Target, Mediator of RNA polymerase II transcription subunit 27 (possibly only part of it): MDQLYRAMSSIKILRCSVGEVFSTLANGLCADHGEEGKETKFLLEIQELLSSATQHLSNMAVSLMSQNSLKRSHTNSSTAKRKKTQTSSHNVPPQTVDNVINSIDRLFPDLNLSFSRPFHTNVVLQVSLGQVLQAAVAFRGLMIEWVVVKGYGESLDLWTESRHKVFRKLTENAHAAMLHFYSPTLPDLAVRSFMTWIRSYNSLFNDPCKRCNYHLHSGLPPTWRDLRTLQPYHEECKP

Starting design, a 72-residue minibinder: SIEEIFERVIRKFENEPYSAKLVNSVFHLMLINSMNERLWKKFGRVIVKNYDKEAIDVVKKWFHPSDYKELL

The two are predicted to dock like this:
Amino acid sequence: MDQLYRAMSSIKILRCSVGEVFSTLANGLCADHGEEGKETKFLLEIQELLSSATQHLSNMAVSLMSQNSLKRSHTNSSTAKRKKTQTSSHNVPPQTVDNVINSIDRLFPDLNLSFSRPFHTNVVLQVSLGQVLQAAVAFRGLMIEWVVVKGYGESLDLWTESRHKVFRKLTENAHAAMLHFYSPTLPDLAVRSFMTWIRSYNSLFNDPCKRCNYHLHSGLPPTWRDLRTLQPYHEECKP
Amino acid sequence: SIEEIFERVIRKFENEPYSAKLVNSVFHLMLINSMNERLWKKFGRVIVKNYDKEAIDVVKKWFHPSDYKELL
Repeated sequence: MDQLYRAMSSIKILRCSVGEVFSTLANGLCADHGEEGKETKFLLEIQELLSSATQHLSNMAVSLMSQNSLKRSHTNSSTAKRKKTQTSSHNVPPQTVDNVINSIDRLFPDLNLSFSRPFHTNVVLQVSLGQVLQAAVAFRGLMIEWVVVKGYGESLDLWTESRHKVFRKLTENAHAAMLHFYSPTLPDLAVRSFMTWIRSYNSLFNDPCKRCNYHLHSGLPPTWRDLRTLQPYHEECKP
Repeated sequence: SIEEIFERVIRKFENEPYSAKLVNSVFHLMLINSMNERLWKKFGRVIVKNYDKEAIDVVKKWFHPSDYKELL
């Protein structure tokens, strides 16, 4: 089971990254041999080294999936205090939360989702979006209470911020997004809308800003995406 | 480490001529795999100082004009 999940996670990550690189490479190869053959070999060497260096993220995704499976079999009935404490949350059965998360995982194959209940009844969802980002999403019932966005090579937890300004900006924007999509009457739609918004960052480093058409402004890619259209903008270029 | 890989790549670009297409591909790889602004700028400076107009135009595409001035 663990090796199957590791293989699936690695394939998802490789598919997103490798497809982009090979498309670029194929467009450059058709006319040339010799010097461009050497450049193709150089580019493939770089890709091989980078694939080896990204093994950490794949291993972490497999570990989270394994831990989640064990916790689901044991923690689903652990309400040690029998407390109904959530007047500000959606009081939903844990099975309903699991079903919504599983439906999102099936809907978005480029997201790698795993979850646990480290604080008893409340889910923490671990999201991996290819080799672009990962996020920890804290739930109360189906209500999103907190989000932390980090790079795929960072340790993921709810209480530390990313070392990278890009992902600190994405965390700020995720907090705005979770408030925007909040719906007490349609919480499954709220979660799905939030996950759609996160998923749109799969092209964070590929898409230029829709306003200025450059990739980098003040050392950052477009970290802001319109909550309705999902179009990318630099912080300085927001409409 | 990813940083060491790109440091090696940048040194190769300082010492050997490469096409503008490869310059573009390396920028793409750096952004996908590295969140290190120092490396992006270091690579950009190497291209601006040592390469022809076609390669420099790639750098101008990647960097907003205000950031491009910092590479000079």

The site has two parts. A target helix carrying E39, F42, L43, I46, L49 and L50 faces the binder's first two helices. A largely loop-built region, including target H164, F167, F205, N206 and the stretch from C212 to G219, meets binder helix 2 and the segments after it.

All structures and binding outcomes here come from computation rather than measurement. Each round makes replacements in the parent sequence, the best design so far, and these carry forward only when the variant becomes the new parent.

Problem 1. Binder L31 in helix 2 rests on target F205. Binder H64, in a loop, touches target C212, Y214 and H217 and shares a backbone hydrogen bond with L216. What does L31->H + H64->Q do?

Solution. Predicted affinity falls, and the parent stands. The variant cannot be placed reliably, so its contacts are unknown. Poorer packing at either position is a plausible cause.

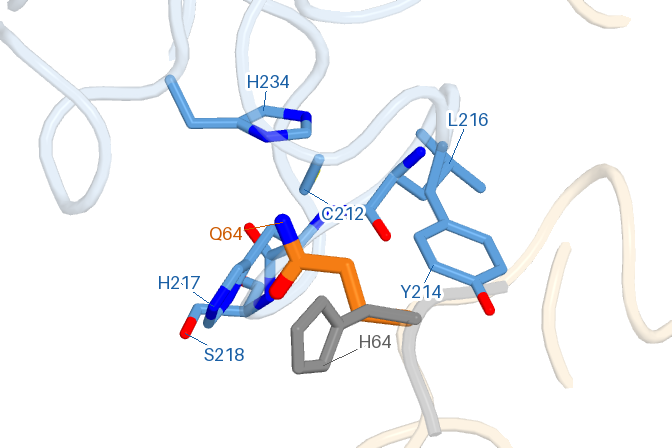
H64->Q overlaid on the parent's pose near target C212, Y214, L216 and H217, with the old side chain gray, the new one orange and target residues blue. The close-ups each come from a single predicted structure, whose polar contacts are dashed; only those that persist from model to model count as bonds in the text.

Problem 2. Binder S25 in helix 2 lies against target L43, while K60 in helix 4 grazes target Y214. How does S25->D + K60->R fare?

Solution. Predicted affinity hardly moves, so neither is kept. D25 and R60 meet the same partners, and binder Y18 and L29 lose some packing on the target helix at little apparent cost.

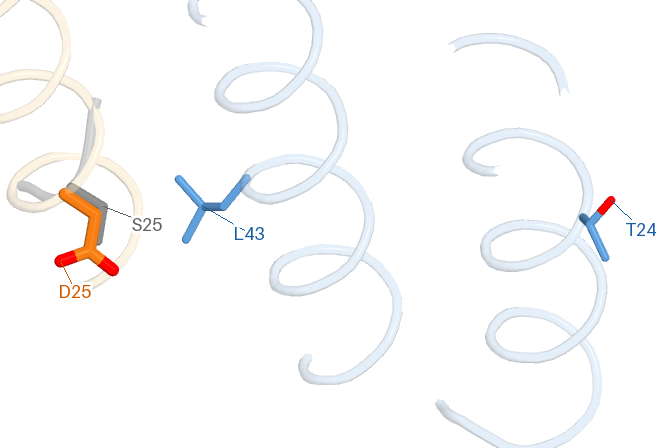
S25->D beside target T24 and L43.

Problem 3. In binder helix 2, I32 brushes target Q131 and F205, and S34 has no lasting target contact. What follows from I32->R + S34->V?

Solution. The variant is predicted to bind more tightly and becomes the parent sequence. R32 lightly touches target Q131, F205 and N206, V34 finds no partner, and binder H28 loses its contact with target N206. Arginine may suit this partly polar edge, but the contacts do not explain the gain or assign it to either replacement.

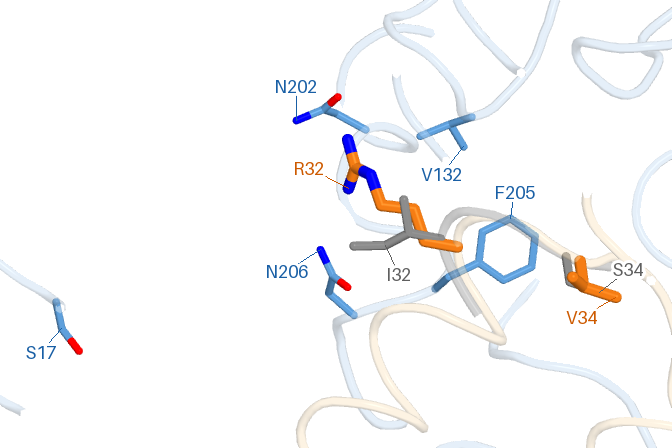
I32->R + S34->V with target S17, V132, N202, F205 and N206.

Problem 4. Binder L22 in helix 2 nestles against target E39, F42 and L43, and loop residue F63 leans on target L216. What happens with L22->V + F63->K?

Solution. Predicted affinity falls steeply, and the pair is dropped. No dependable model of the complex emerges. Valine may be too short to reach the target helix, or lysine a poor partner for a nonpolar leucine, or both.

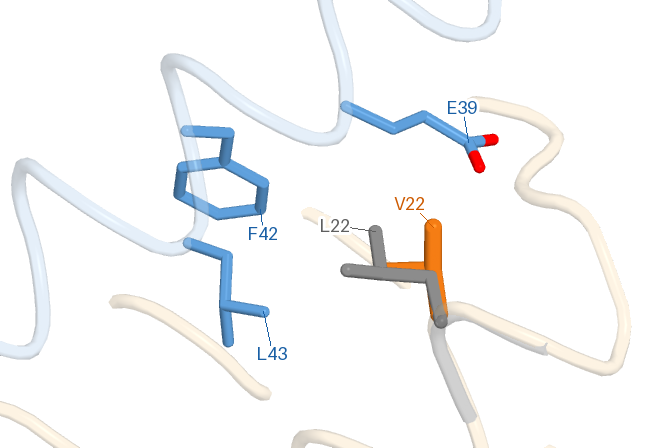
L22->V overlaid on the parent's pose, with target E39, F42 and L43.

Problem 5. In binder helix 3, W40 contacts target L216, while V46 makes no regular contact with the target. What is the effect of W40->L + V46->A?

Solution. Predicted affinity rises sharply, and both enter the parent sequence. L40 still meets target L216, and A46 stays out of contact. Binder H28 now hydrogen-bonds to target N206 and the F205 backbone, while binder I5, V9 and D67 lose some packing. Smaller side chains may let the binder settle differently, though their separate effects are unknown.

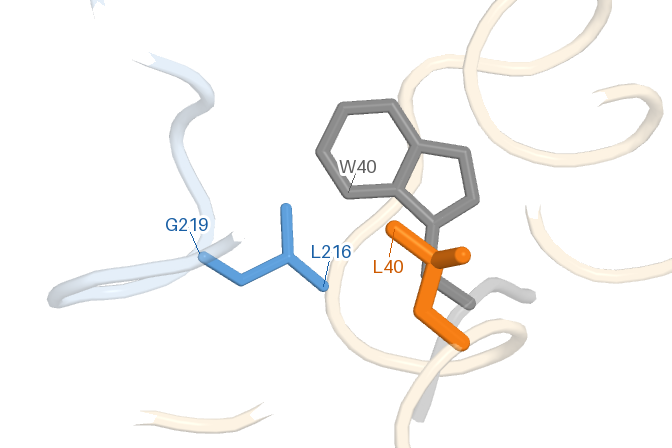
W40->L next to target L216 and G219.

Problem 6. Binder N33 in helix 2 sits against target L50, and S66 in helix 5 skims target H217. Does N33->D + S66->K alter predicted affinity?

Solution. It stays about level, and the parent is retained. D33 keeps the contact with target L50, perhaps because aspartate is shaped much like asparagine. K66 has no stable partner.

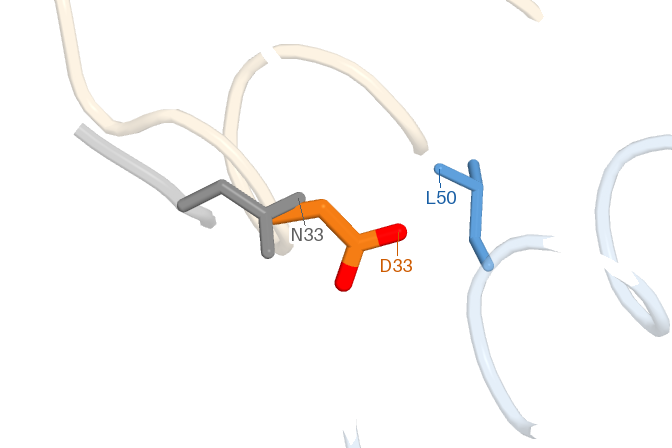
N33->D beside target L50.

Problem 7. The polar binder residues S25 and N33 touch target L43 and L50, respectively. What comes of S25->L + N33->I?

Solution. The variant is predicted to bind about as tightly and is set aside. Binder L25 meets the target's own L25, while I33 only grazes target L50. Binder I5, V9 and P17 gain contacts as H28 loses its hydrogen bonds, so gains and losses may cancel.

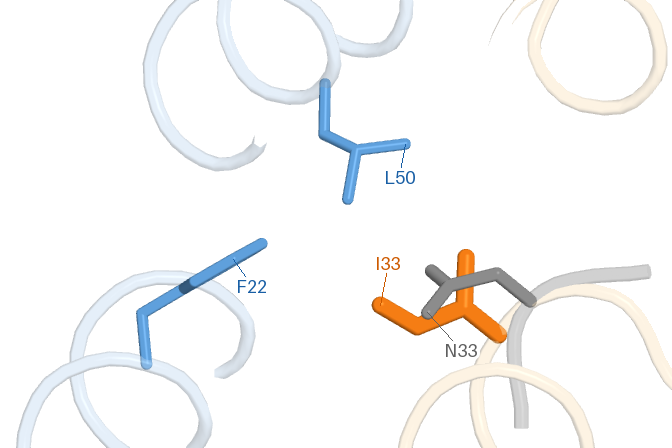
N33->I with target F22 and L50.

Problem 8. Binder N24 in helix 2 has no consistent target partner, and N33 rests on target L50. How does N24->D + N33->D compare with the parent?

Solution. Predicted affinity is essentially unchanged, so the parent stays. D24 remains unengaged, and D33 just reaches target L50. Neither new charge finds a partner, which may explain the indifference.

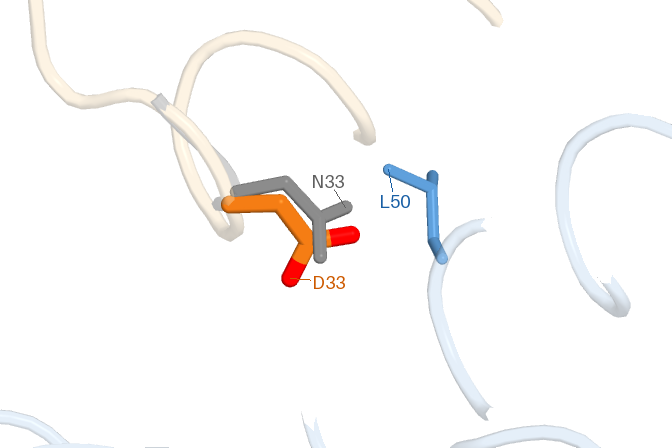
N33->D and target L50.

Problem 9. Binder H28 in helix 2 lies on target N206 and hydrogen-bonds to it and to the F205 backbone. Binder K61 in helix 4 brushes target N213, Y214 and H215. What does H28->N + K61->S bring?

Solution. This variant is predicted to bind far more weakly and is discarded. N28 keeps only the bond to target N206, S61 makes the same light contacts, and binder H64 slips off target Y214. Asparagine may favor a poorer arrangement, or losing lysine may unsettle the binder beside the target loop. This round cannot separate the two.

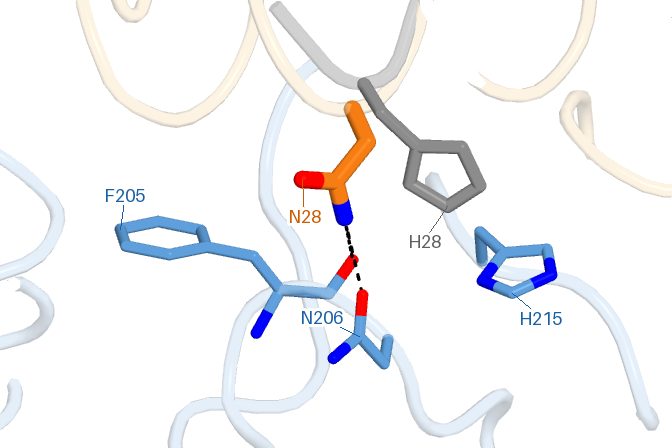
H28->N near target F205, N206 and H215.

Problem 10. Binder N33 touches target L50, V34 skims target H164, and R38 in helix 3 has no persistent contact. What results from N33->D + V34->S + R38->K?

Solution. Predicted affinity rises, and all three carry forward, restoring the original serine at 34. Their own contacts are unchanged, but binder I5 and L29 gain packing against target L50, which may account for the improvement. Since N33->D brings no gain in rounds 6 and 8, its companions or the combination may matter more.

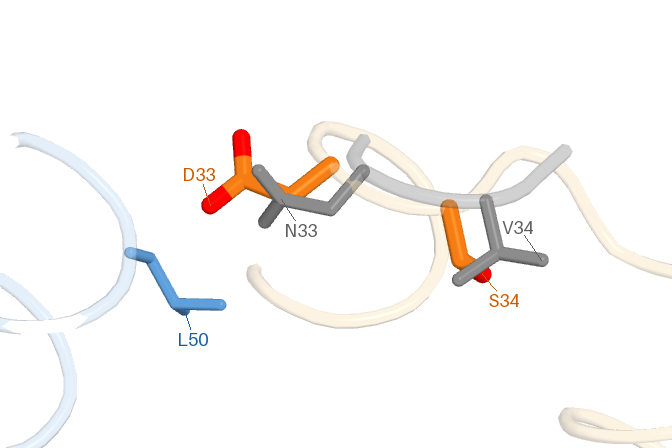
N33->D + V34->S with target L50.

Problem 11. Binder R8 in helix 1 lies against target F22, and S25 against target L43. What does R8->K + S25->H change?

Solution. Predicted affinity holds steady, and neither is adopted. K8 loses touch with target F22, while H25 still meets L43. The arginine contact seems dispensable, and position 25 appears to accept varied sizes and polarities.

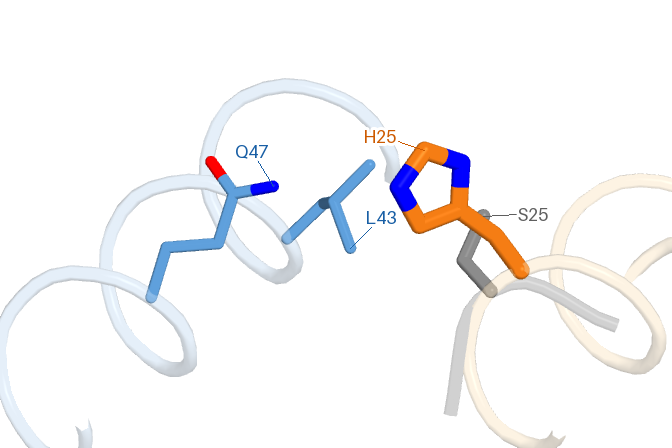
S25->H beside target L43 and Q47.

Problem 12. Binder R8 contacts target F22, D33 contacts target L50, and S66 grazes target H217. How does R8->F + D33->E + S66->D turn out?

Solution. There is little change in predicted affinity, and the parent remains. F8 and D66 find no steady partners, and E33 meets target S17 as the binder shifts. Helix 1 leaves target L50, but binder V9, L22 and L29 pick up target F42, L25 and V21, respectively. One set of nonpolar contacts may substitute for another.

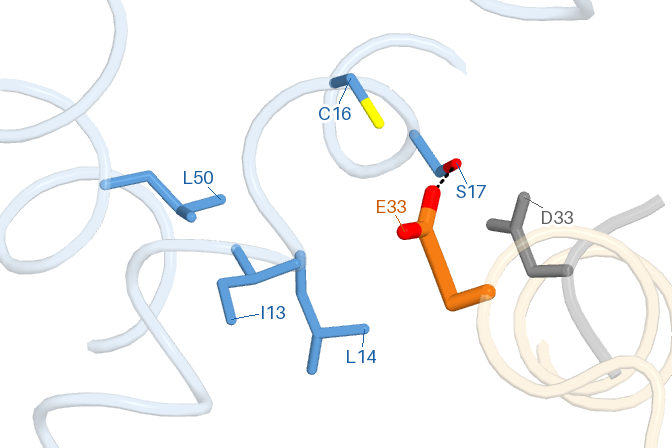
D33->E with target I13, L14, C16, S17 and L50.

Problem 13. Binder D33 rests on target L50, and E37 in helix 3 on target G219. What is expected of D33->E + E37->K?

Solution. The variant is predicted to bind much like the parent, which stays. Both residues keep their partners, and binder L29 adds a contact with target I46. The tolerated charge reversal suggests that position 37 does not depend on electrostatic attraction.

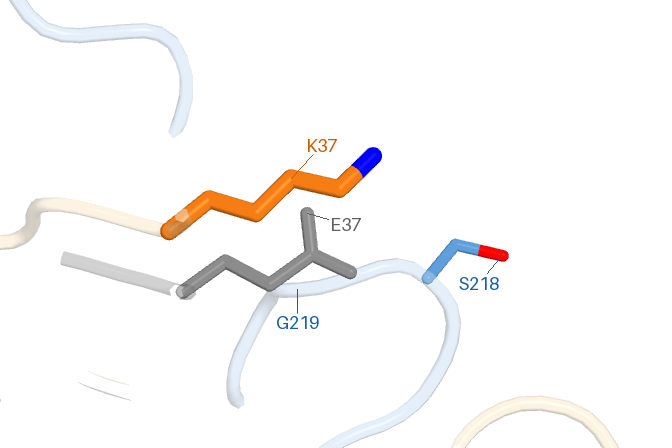
E37->K next to target S218 and G219.

Problem 14. In binder helix 1, I5 touches target L49 and L50, and R8 touches target F22. Where does I5->T + R8->H lead?

Solution. Predicted affinity is about the same, and the pair is not kept. Neither new residue holds a target contact, and binder I2, L29 and D33 also part from target L50. The contacts do not explain why these losses cost so little.

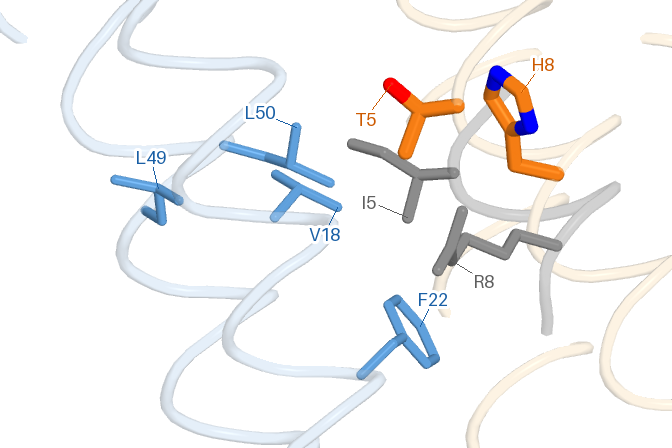
I5->T + R8->H with target V18, F22, L49 and L50.

Problem 15. Binder K12 in helix 1 leans on target L29. Binder M35, in a loop, sits among target H164, V166, F167 and F205. What does K12->L + M35->E do?

Solution. A large fall in predicted affinity leaves the parent in place. L12 has no steady contact, and E35 hydrogen-bonds to target H164 and keeps its other neighbors except V166. The binder shifts, breaking the bonds from its S19 to target E39 and the contact from its I2 to target L50. Stripping water from a carboxylate beside two phenylalanines is probably costly, although K12->L may contribute.

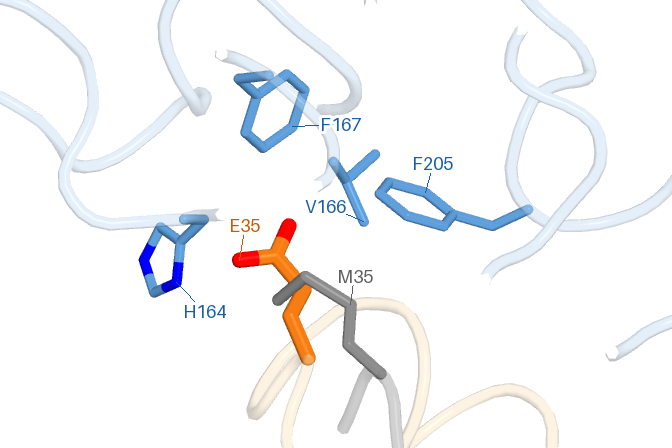
M35->E among target H164, V166, F167 and F205.

Problem 16. Binder E37 touches target G219. Binder W62 in helix 4 presses against target H215 and L216 and forms backbone hydrogen bonds with both. How does E37->Q + W62->T fare?

Solution. The variant is predicted to bind much more weakly and is dropped. Q37 still touches target G219, and T62 keeps the backbone bonds but no longer packs against H215. Because position 37 accepts lysine in round 13, losing tryptophan's broad ring is the likelier cause.

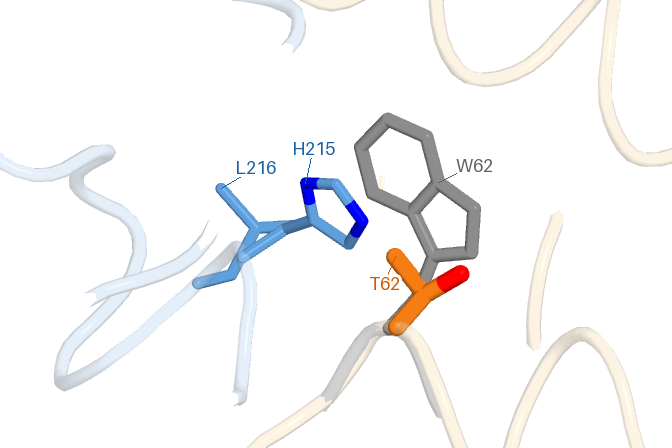
W62->T beside target H215 and L216.

Problem 17. Binder I2 in helix 1 contacts target L50, while H28 rests on target N206 and hydrogen-bonds to the F205 backbone. What follows from I2->V + H28->A?

Solution. Predicted affinity barely changes, and the parent stands. V2 still reaches target L50, A28 only brushes F205 and N206, and binder K61 gains a backbone bond with target H215. Histidine therefore seems dispensable here, so the fall in round 9 may reflect asparagine specifically, or K61->S.

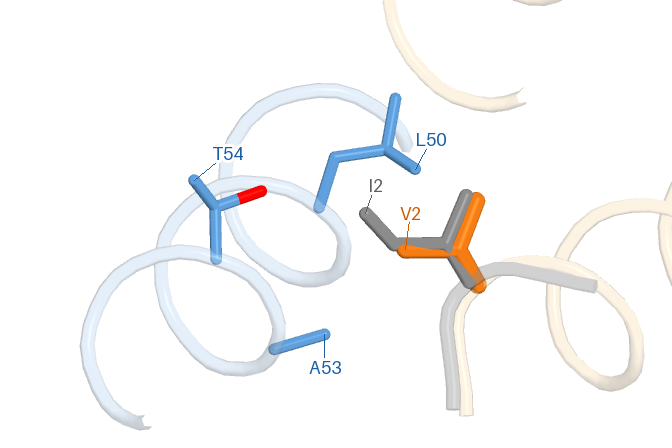
I2->V near target L50, A53 and T54.

Problem 18. Binder R32 now lies against target F205, and S34 lightly touches target H164. What is the effect of R32->I + S34->N?

Solution. Predicted affinity falls sharply, and neither is kept. I32 still meets target F205 and N34 gains a backbone hydrogen bond to H164, but binder L29 and L40 lose target L50 and L216, respectively. Together with round 3, this suggests a preference for arginine at 32, although position 34 changes both times.

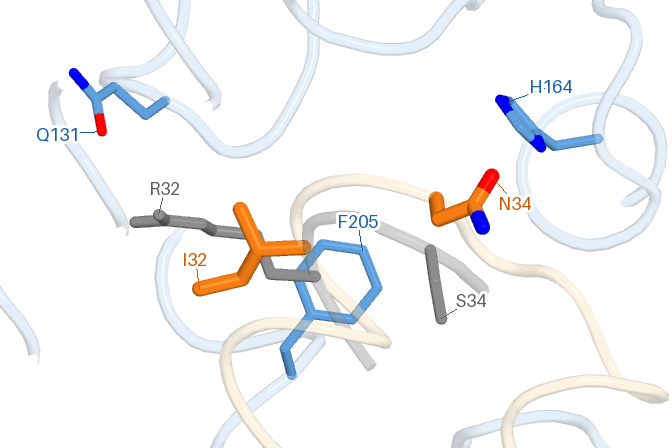
R32->I + S34->N with target Q131, H164 and F205.

The best design overall comes from round 10. It differs from the start by I32->R + N33->D + R38->K + W40->L + V46->A, has a confidently modelled interface, and is predicted to bind far more tightly.

Final sequence: SIEEIFERVIRKFENEPYSAKLVNSVFHLMLRDSMNEKLLKKFGRAIVKNYDKEAIDVVKKWFHPSDYKELL

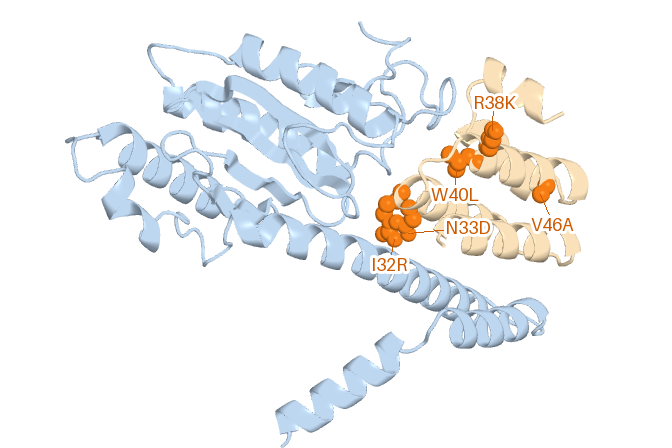
The whole final complex, with the target pale blue, the binder pale orange and the side chains that differ from the start as orange spheres.

Against this target, the predictions favor nonpolar packing around its F167, F205 and L216. On the binder, that means methionine at 35, a large aromatic at 62, leucines at 31 and 40, and phenylalanine at 63, with W62 and H64 bonding backbone to backbone with the target loop. Along the target helix, the favored design keeps binder L22 against F42 and L43, and binder S19 hydrogen-bonded to E39. Arginine at 32 and the smaller pair L40 and A46 accompany predicted gains. Each preference is an inference, since no replacement is tested alone.

Binder positions 2, 5, 8, 25, 33, 37 and 66 appear more permissive. The predictions disfavor combinations that put a charge at 35 or 63, shrink 22 or 62, or pair H31 with Q64, N28 with S61, or I32 with N34. A new hydrogen bond is no assurance of tighter predicted binding when nonpolar packing is lost alongside it.